# Fitting a Nanobody to the Strand and Helix of a Ubiquitin-like Domain

An exposed β-strand beside a helix poses a mixed chemical problem. The strand offers backbone hydrogen bonds, the groove between them is hydrophobic, and the rim carries charges of both signs. The target, a ubiquitin-like domain-containing protein, presented such a site to a 124-residue nanobody.

Target sequence: MSGENESGSPSAERNEAPAGGEHLNIKVTDNNNEVFFKIKRSTKLEKLMTAFCERQGKNVDSVRFLFEGQRVQKTDTPDSLEMTDGDTLEVHQEQVGGGSC

Starting nanobody: QVQLVESGGGLVQPGGSLRLSCAASGFTLSDYVDGWFRQDPGKEREFVAALNSDGSLAAYADSVKGRFTISRDNAKNTLYLQMNNPKPEDTAVYYCARADLRSSYFFSSGYAYWGQGTQVTVSS

Modelled complex:
């Protein structure tokens, strides 16, 4: 029951053009590998980041994800970053001293 | 009691379309990560697509991006693979698979349940 934040009512229409849709196609690449994701615009990108790292055998905390040069946080969503269909996330190795390791 | 059964395979022309189905019995679809894999004779099984338990995230192999779409109908307990614009290299036996783990094994060999496979042949 997640009626607290937003009603989530089915009667709420998207005023945006249908091209926005509810899901986006996102490419994730680390120069050697590409994985193509389809993700709901409201879904935290943590799920996508974790899935990519699982495929690559990496710890999600050992890399950073960039969208248009900006670091993507685990709590970001495609909506919060204003992503559009076909956008790309770039994956780079965390450097020395990245976060809590 | 649990079972996955693929259907919908067959012969399709390049540029056409085909939809594969995977009927699940003895499961609840909302608790699982589901995937499609394929295998040519004599080759290793290849990841095609996967869909997480709540449907918020799907992943696709580069070789099928933009052409194939994974989906699931919870009311029918059925996983689908929509194959648009198939190419001869998509010819293979297609398997549906299910992991009864949460999304942390989206691409891994953690798939515990497998169907028997359905042949897809793409020929001109």
């Amino acid at each position: 029951m997640s009626g607290e934040n937003e009603s989530g009512s089915p009667s709420a229409e998207r005023n945006e053009a249908p091209a926005g849709g509810e899901h986006l196609n996102i490419k994730v690449t680390d120069n050697n590998n590409e994985v193509f994701f389809k993700i709901k615009r409201s879904t935290k990108l943590e799920k996508l980041m974790t899935a990519f790292c699982e495929r690559q055998g990496k710890n999600v905390d050992s890399v950073r994800f960039l969208f248009e040069g900006q670091r993507v946080q685990k709590t970001d969503t495609p909506d919060s970053l204003e992503m559009t269909d076909g956008d790309t996330l770039e994956v780079h190795q965390e450097q020395v001293g990245g976060g809590s390791c | 009691q649990v079972q996955l059964v693929e259907s919908g395979g067959g012969l399709v022309q390049p540029g056409g379309s085909l939809r594969l189905s995977c009927a699940a019995s003895g499961f609840t679809l909302s608790d699982y990560v589901d995937g499609w894999f394929r295998q040519d004779p004599g080759k290793e099984r290849e990841f095609v697509a996967a869909l997480n338990s709540d449907g918020s995230l799907a992943a696709y192999a580069d070789s099928v991006k933009g052409r194939f779409t994974i989906s699931r109908d919870n009311a029918k307990n059925t996983l689908y693979l929509q194959m648009n614009n198939p190419k001869p290299e998509d010819t293979a036996v297609y398997y549906c698979a299910r992991a009864d783990l949460r999304s942390s094994y989206f691409f891994s060999s953690g798939y515990a349940y497998w169907g028997q496979g359905t042949q897809v042949t793409v020929s001109s």

All structures and binding outcomes here were predicted, and none was measured. Residues are numbered sequentially along each chain, without an antibody numbering scheme.

Initially, binder Ser56 and Ala58 in the second binding loop (CDR2), with framework Tyr60, paired backbone to backbone with target Lys40, Lys38 and Phe36, respectively. Binder Leu57 lay in the groove, while Phe106 and Phe107 in CDR3 met the helix. Each trial altered the best design so far, called the parent.

## 1. Serine 56 to histidine, arginine 102 to serine

Besides its backbone pairing, binder Ser56 rested against target Lys40 and Thr43 and hydrogen-bonded to Lys47; binder Arg102 in CDR3 had no lasting contact. The variant showed a large loss in predicted affinity. No reliable pose emerged, and this trial could not apportion blame between the swaps.

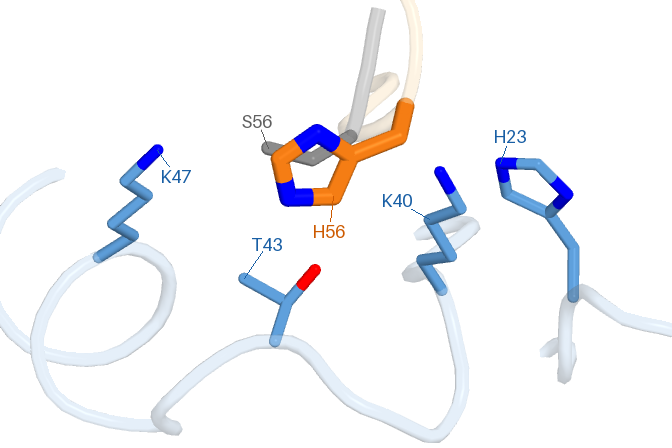
Serine 56 to histidine, overlaid on the parent's pose, with the old side chain gray, the new orange, and target His23, Lys40, Thr43 and Lys47 blue. Each close-up shows one of several predicted models, with close polar atoms joined by dashes; the text goes by what most predictions agree on, which may be fewer bonds.

## 2. Valine 33 to leucine, phenylalanine 106 to glycine

Binder Val33 in CDR1 made no persistent contact, whereas Phe106 lay against target Ala51 and formed a backbone hydrogen bond to Glu54. This binder was predicted to underperform the parent badly. Its placement was uncertain, leaving no contacts to explain the loss.

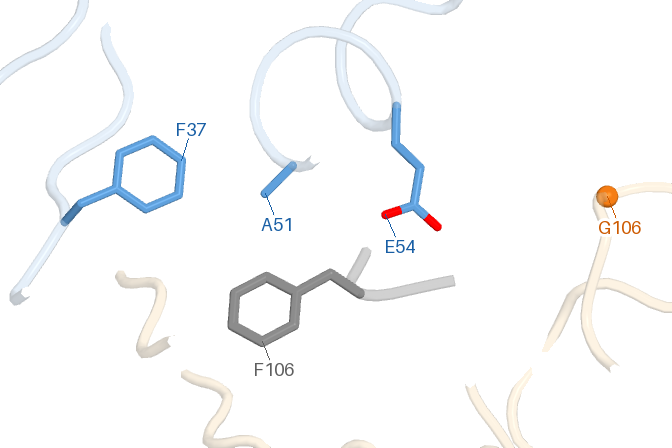
Phenylalanine 106 to glycine, overlaid on the parent's pose, near target Phe37, Ala51 and Glu54.

## 3. Serine 56 to histidine

Binder Ser56, beside target Lys40, Thr43 and Lys47, was now replaced alone. The swap sharply decreased computed affinity. No dependable pose remained, so histidine sufficed to cause a loss like that in trial 1. In this parent, the ring may have been hard to accommodate.

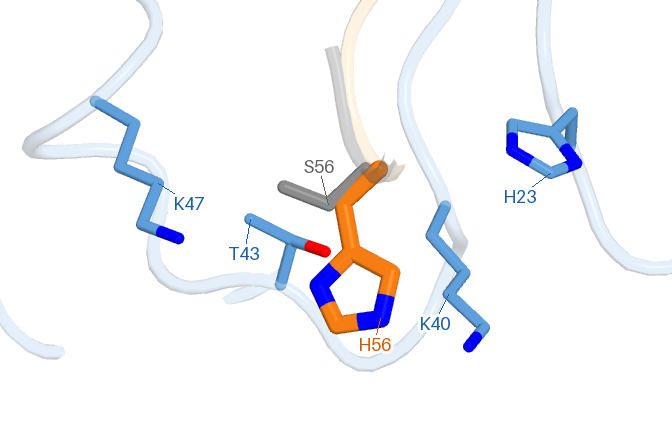
Serine 56 to histidine, overlaid on the parent's pose, near target His23, Lys40, Thr43 and Lys47.

## 4. Serine 109 to proline

Binder Ser109 in CDR3 had no regular target partner. With proline in place, the nanobody was expected to bind about as well, and the parent was retained. Proline also made no lasting contact, and the loop apparently tolerated its rigidity.

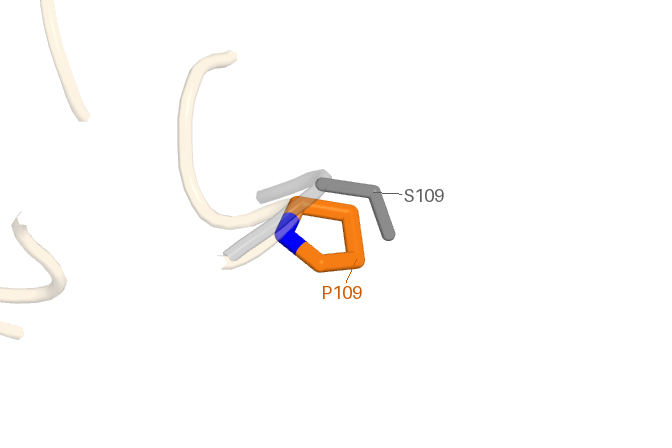
Serine 109 to proline, with no target residue near enough to draw.

## 5. Serine 56 to leucine, phenylalanine 106 to leucine

Binder Ser56 adjoined target Lys40, Thr43 and Lys47, and binder Phe106 met target Ala51 and Glu54. The modelled interface bound far worse. It had no trustworthy pose; replacing a small hydroxyl-bearing residue at 56 was a possible cause, though not an isolated one.

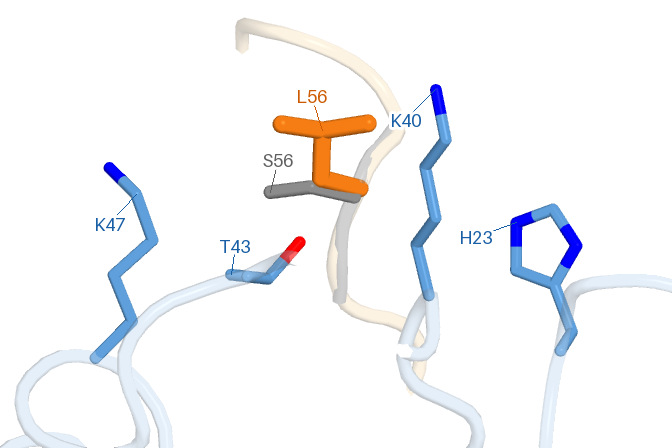
Serine 56 to leucine, near target His23, Lys40, Thr43 and Lys47.

## 6. Alanine 59 to serine, phenylalanine 107 to tyrosine

Binder Ala59 in CDR2 touched target Phe37, while binder Phe107 nestled among target Val35, Phe37, Ala51 and Arg55. The variant was predicted to bind less tightly than the parent. Ser59 kept its packing and hydrogen-bonded to the backbone of target Phe36, but binder Tyr60 lost its pairing there. Tyr107 lay against target Glu54 and Arg55, with a backbone hydrogen bond to the former. Either added hydroxyl may have disturbed this largely nonpolar patch.

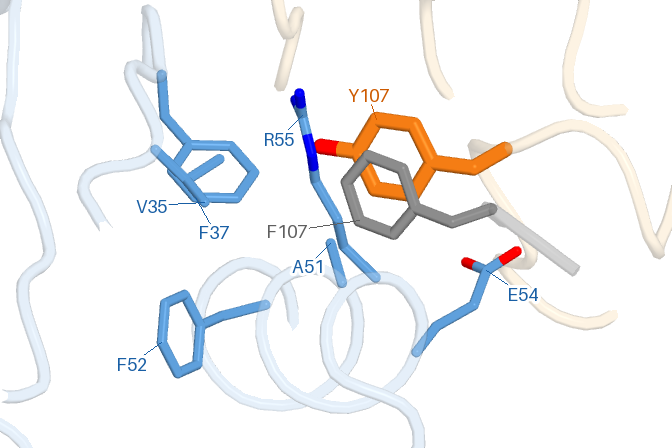
Phenylalanine 107 to tyrosine, near target Val35, Phe37, Ala51, Glu54 and Arg55.

## 7. Phenylalanine 106 to leucine

Binder Phe106, which contacted target Ala51 and Glu54, was changed alone. Predicted affinity showed essentially no change, and the parent stayed. Leucine only grazed target Phe37, Ala51 and Glu54, suggesting that the ring was dispensable and pointing toward Leu56 as the problem in trial 5.

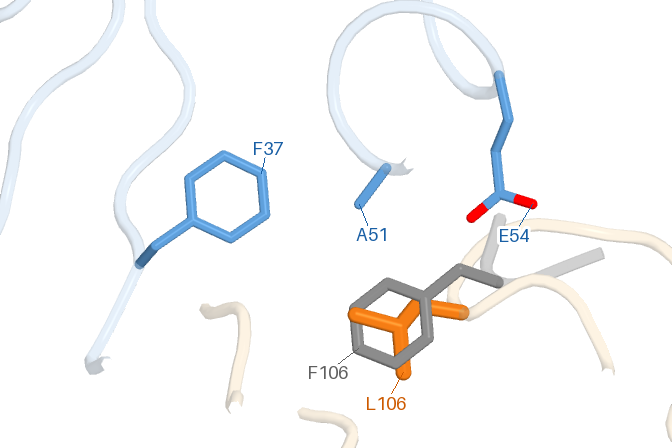
Phenylalanine 106 to leucine, near target Phe37, Ala51 and Glu54.

## 8. Tyrosine 105 to lysine

Binder Tyr105 in CDR3 brushed target Glu54. The lysine variant roughly matched the parent in computed binding and was not kept. Lysine settled against Glu54, but perhaps gained little because water screens exposed charges.

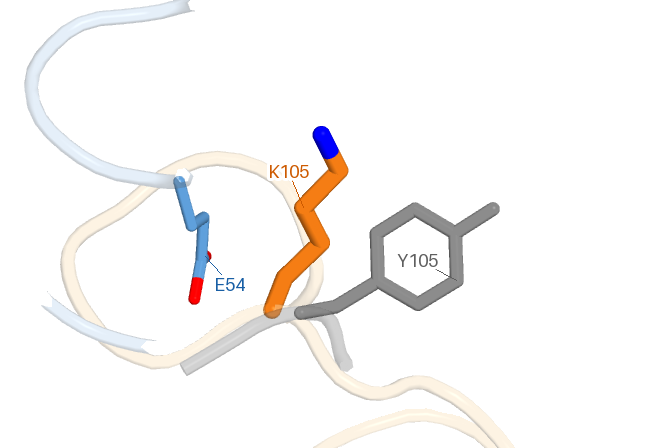
Tyrosine 105 to lysine, near target Glu54.

## 9. Valine 33 to leucine, asparagine 52 to leucine

Binder Val33 lacked a stable contact, and Asn52 in CDR2 only just reached target Lys47. Together the swaps increased predicted affinity, and both were carried forward. Leu33 still had no partner and Leu52 still only skimmed Lys47, so the contacts did not explain the gain.

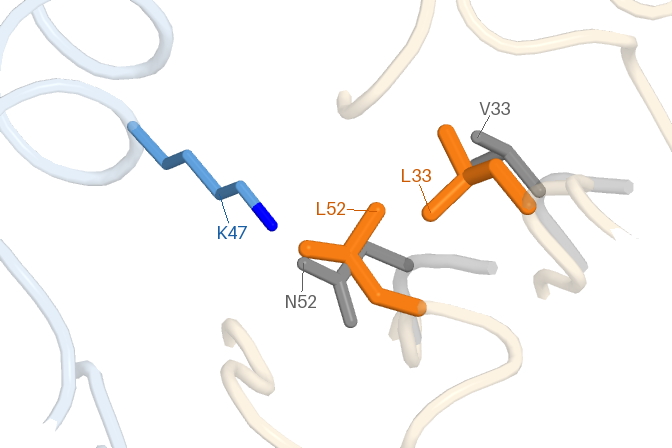
Asparagine 52 to leucine and valine 33 to leucine, with target Lys47.

## 10. Leucine 57 to isoleucine

Binder Leu57 sat among target Phe37, Ile39, Lys47 and Leu48. With isoleucine in place, binding was expected to be weaker. The new residue touched target Thr43 instead of Leu48, suggesting that branching nearer the backbone fitted the groove less well.

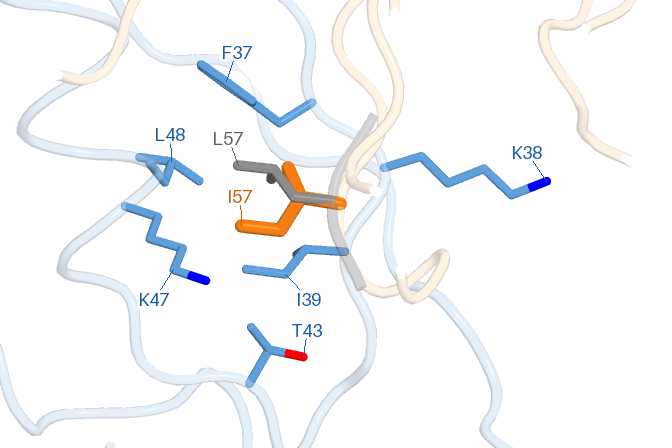
Leucine 57 to isoleucine, near target Phe37, Ile39, Thr43, Lys47 and Leu48.

## 11. Phenylalanine 106 to glycine

In this parent, binder Phe106 leaned on target Ala51. The variant's modelled interface bound better, and it became the parent. Glycine made no lasting contact, and the pose shifted: binder Phe107 left target Val35, Phe37 and Ala51, while binder Leu33 reached target Ala51 and binder Tyr111 reached target Glu54. Removing the ring probably allowed this rearrangement. The design differed from the trial 2 variant only by Leu52, implying that the benefit depended on that residue.

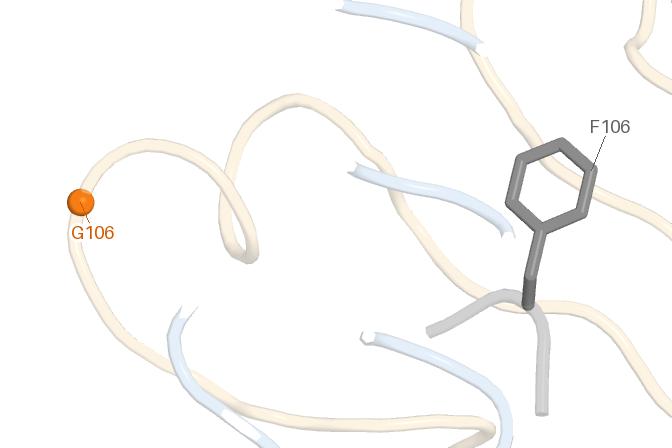
Phenylalanine 106 to glycine, with the old binder overlaid on the new pose and no target residue near enough to draw.

## 12. Leucine 33 to phenylalanine

Binder Leu33 now rested on target Ala51. The variant was predicted to bind much less tightly than the parent. Phenylalanine kept that contact, but binder Tyr111 lost target Glu54, possibly because the larger residue crowded the approach to the helix.

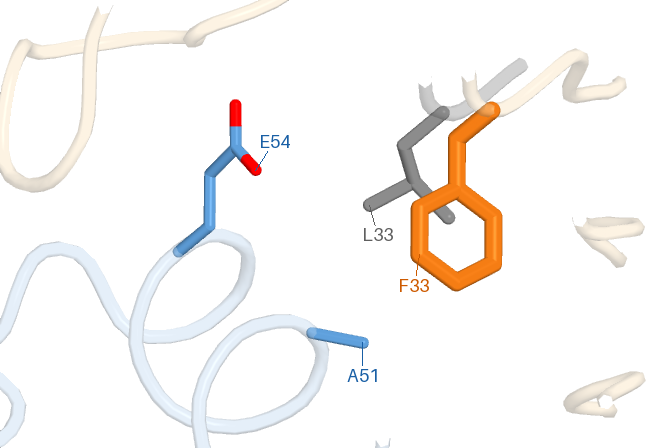
Leucine 33 to phenylalanine, near target Ala51 and Glu54.

## 13. Serine 56 to histidine

Binder Ser56 still paired with target Lys40 and touched Thr43, but no longer hydrogen-bonded to Lys47. The swap gave a gain in computed affinity and was kept. Histidine retained the backbone bond and packing at Lys40 while giving up Thr43, so no new contact explained the gain. Unlike in trial 3, it had no bond to Lys47 to sacrifice, and the shifted pose may have offered room.

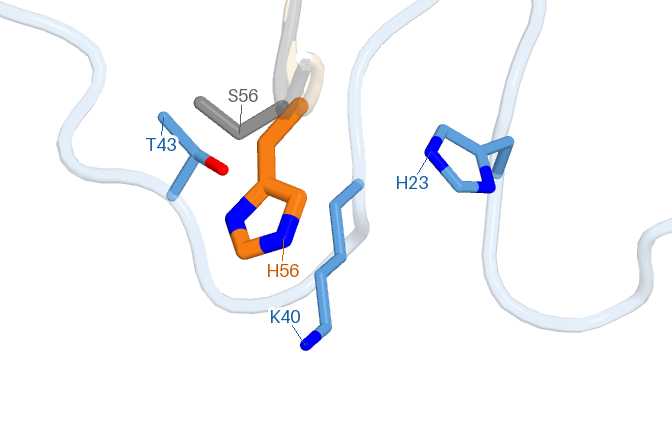
Serine 56 to histidine, near target His23, Lys40 and Thr43.

## 14. Leucine 52 to glutamate

Binder Leu52 by now lay against target Lys47. The glutamate variant fell far below the parent in predicted binding. No credible pose was found despite the complementary charge, suggesting that this position favored nonpolar contact with the lysine's hydrocarbon stem.

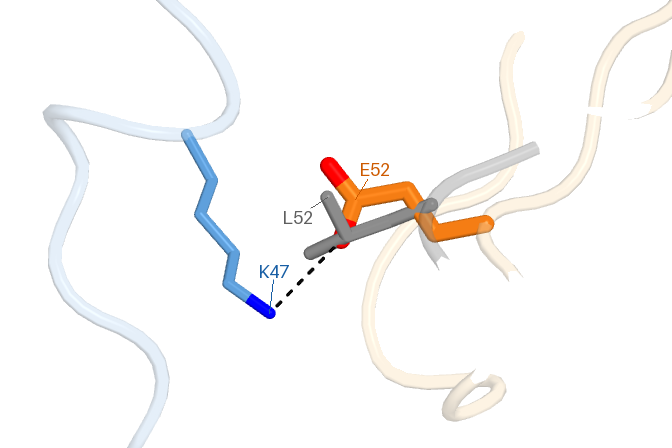
Leucine 52 to glutamate, near target Lys47.

## 15. Histidine 56 to glutamine

Binder His56 paired with and rested against target Lys40. The swap decreased modelled affinity. Glutamine preserved the backbone pairing and hydrogen-bonded to target Thr43, but the Lys40 packing disappeared, as did a salt bridge between binder Asp31 and target Lys47. Those losses probably outweighed the new bond.

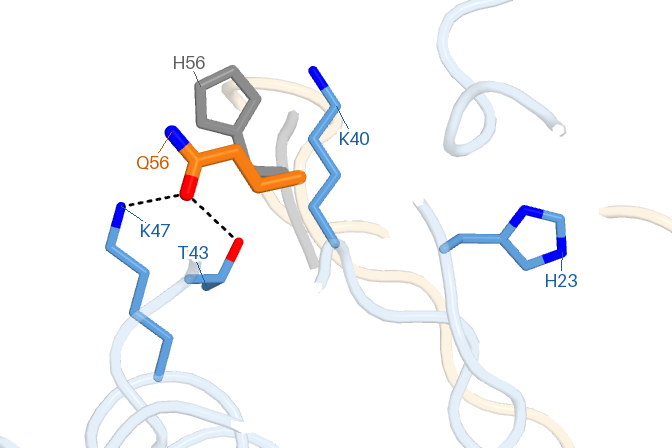
Histidine 56 to glutamine, near target His23, Lys40, Thr43 and Lys47.

## 16. Alanine 99 to lysine, glycine 110 to proline

In the binder's CDR3, Ala99 had no consistent contact, while Gly110 made a backbone hydrogen bond to target Glu54. With both swaps in place, far weaker binding was expected. The pose was unresolved. Proline lacks an amide hydrogen and may have broken that bond, although the lysine could also have been responsible.

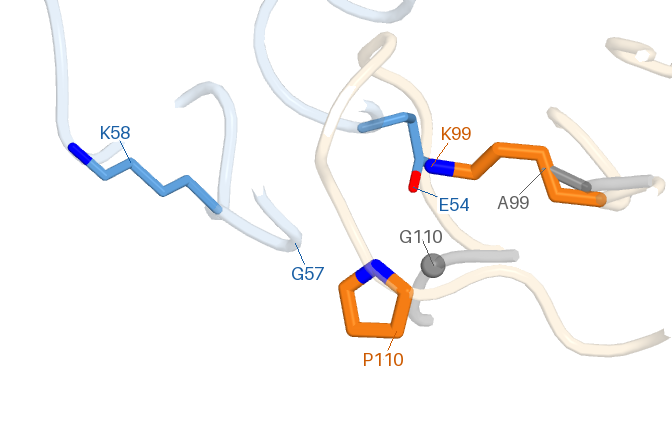
Glycine 110 to proline and alanine 99 to lysine, overlaid on the parent's pose, with target Glu54, Gly57 and Lys58.

## 17. Phenylalanine 107 to serine

Binder Phe107 now made only glancing contact with target Asn59. The variant's interface was computed to bind far worse. It could not be placed reliably, which so slight a contact did not explain; the ring may have supported the shape of CDR3.

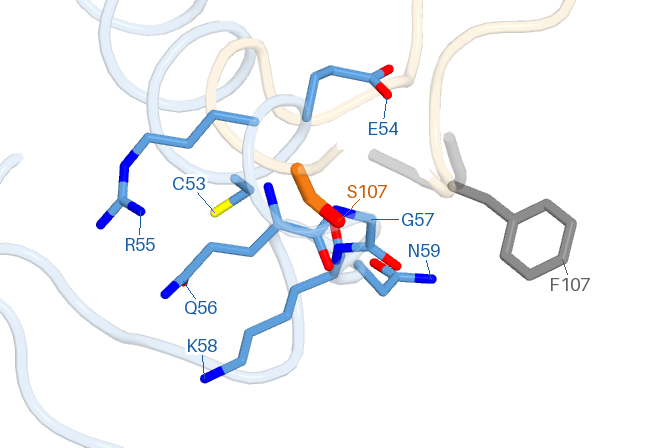
Phenylalanine 107 to serine, overlaid on the parent's pose, near target Cys53 through Asn59.

## 18. Tyrosine 111 to aspartate

Binder Tyr111 in CDR3 pressed against target Glu54. The variant was predicted to bind far less tightly than the parent. No convincing pose survived, plausibly because aspartate removed the ring's packing and brought like charges together.

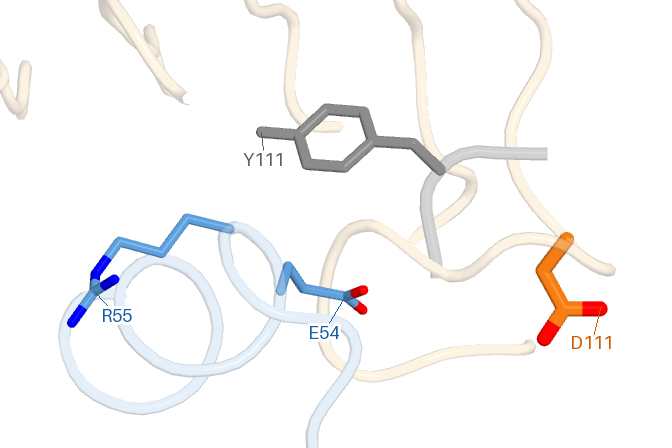
Tyrosine 111 to aspartate, overlaid on the parent's pose, near target Glu54 and Arg55.

## The resulting design and the site's preferences

The best design came from trial 13 and carried Leu33, Leu52, His56 and Gly106. Its predicted binding far exceeded that of the starting nanobody, and its interface was modelled with confidence.

Final sequence: QVQLVESGGGLVQPGGSLRLSCAASGFTLSDYLDGWFRQDPGKEREFVAALLSDGHLAAYADSVKGRFTISRDNAKNTLYLQMNNPKPEDTAVYYCARADLRSSYGFSSGYAYWGQGTQVTVSS

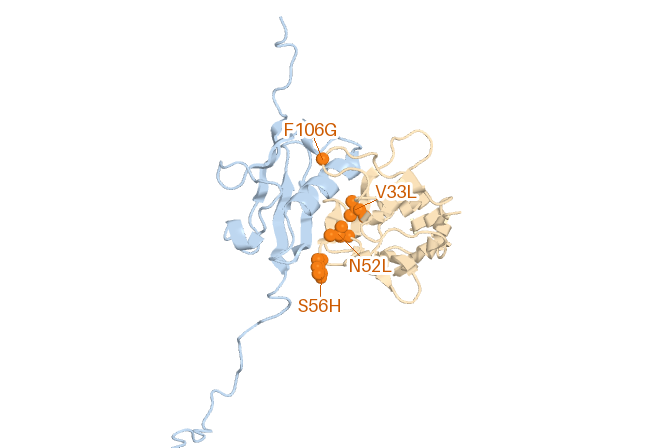
The final complex, with the target pale blue, the binder pale orange and side chains that differ from the start as orange spheres.

The predictions favored a binder that paired its backbone at 56, 58 and 60 with the target strand, with leucine at 57 filling the adjacent groove. Target Lys47 was best met by nonpolar leucine at binder position 52, alongside a salt bridge from Asp31 and a hydrogen bond from Tyr105. Farther along the helix, binder Leu33 covered target Ala51, binder Gly110 and Tyr111 engaged target Glu54, and the binder's framework Phe37 and Phe47 lay against target Arg55.

Glycine at binder position 106 was favored only with Leu52 present, and histidine at 56 only in the later, shifted design, so a swap rejected in one parent could merit another try. The predictions disfavored acidic residues at 52 or 111, isoleucine at 57, phenylalanine at 33, glutamine at 56 and serine at 107. Ser59 with Tyr107, and Lys99 with Pro110, were disfavored as pairs, with their individual effects unresolved.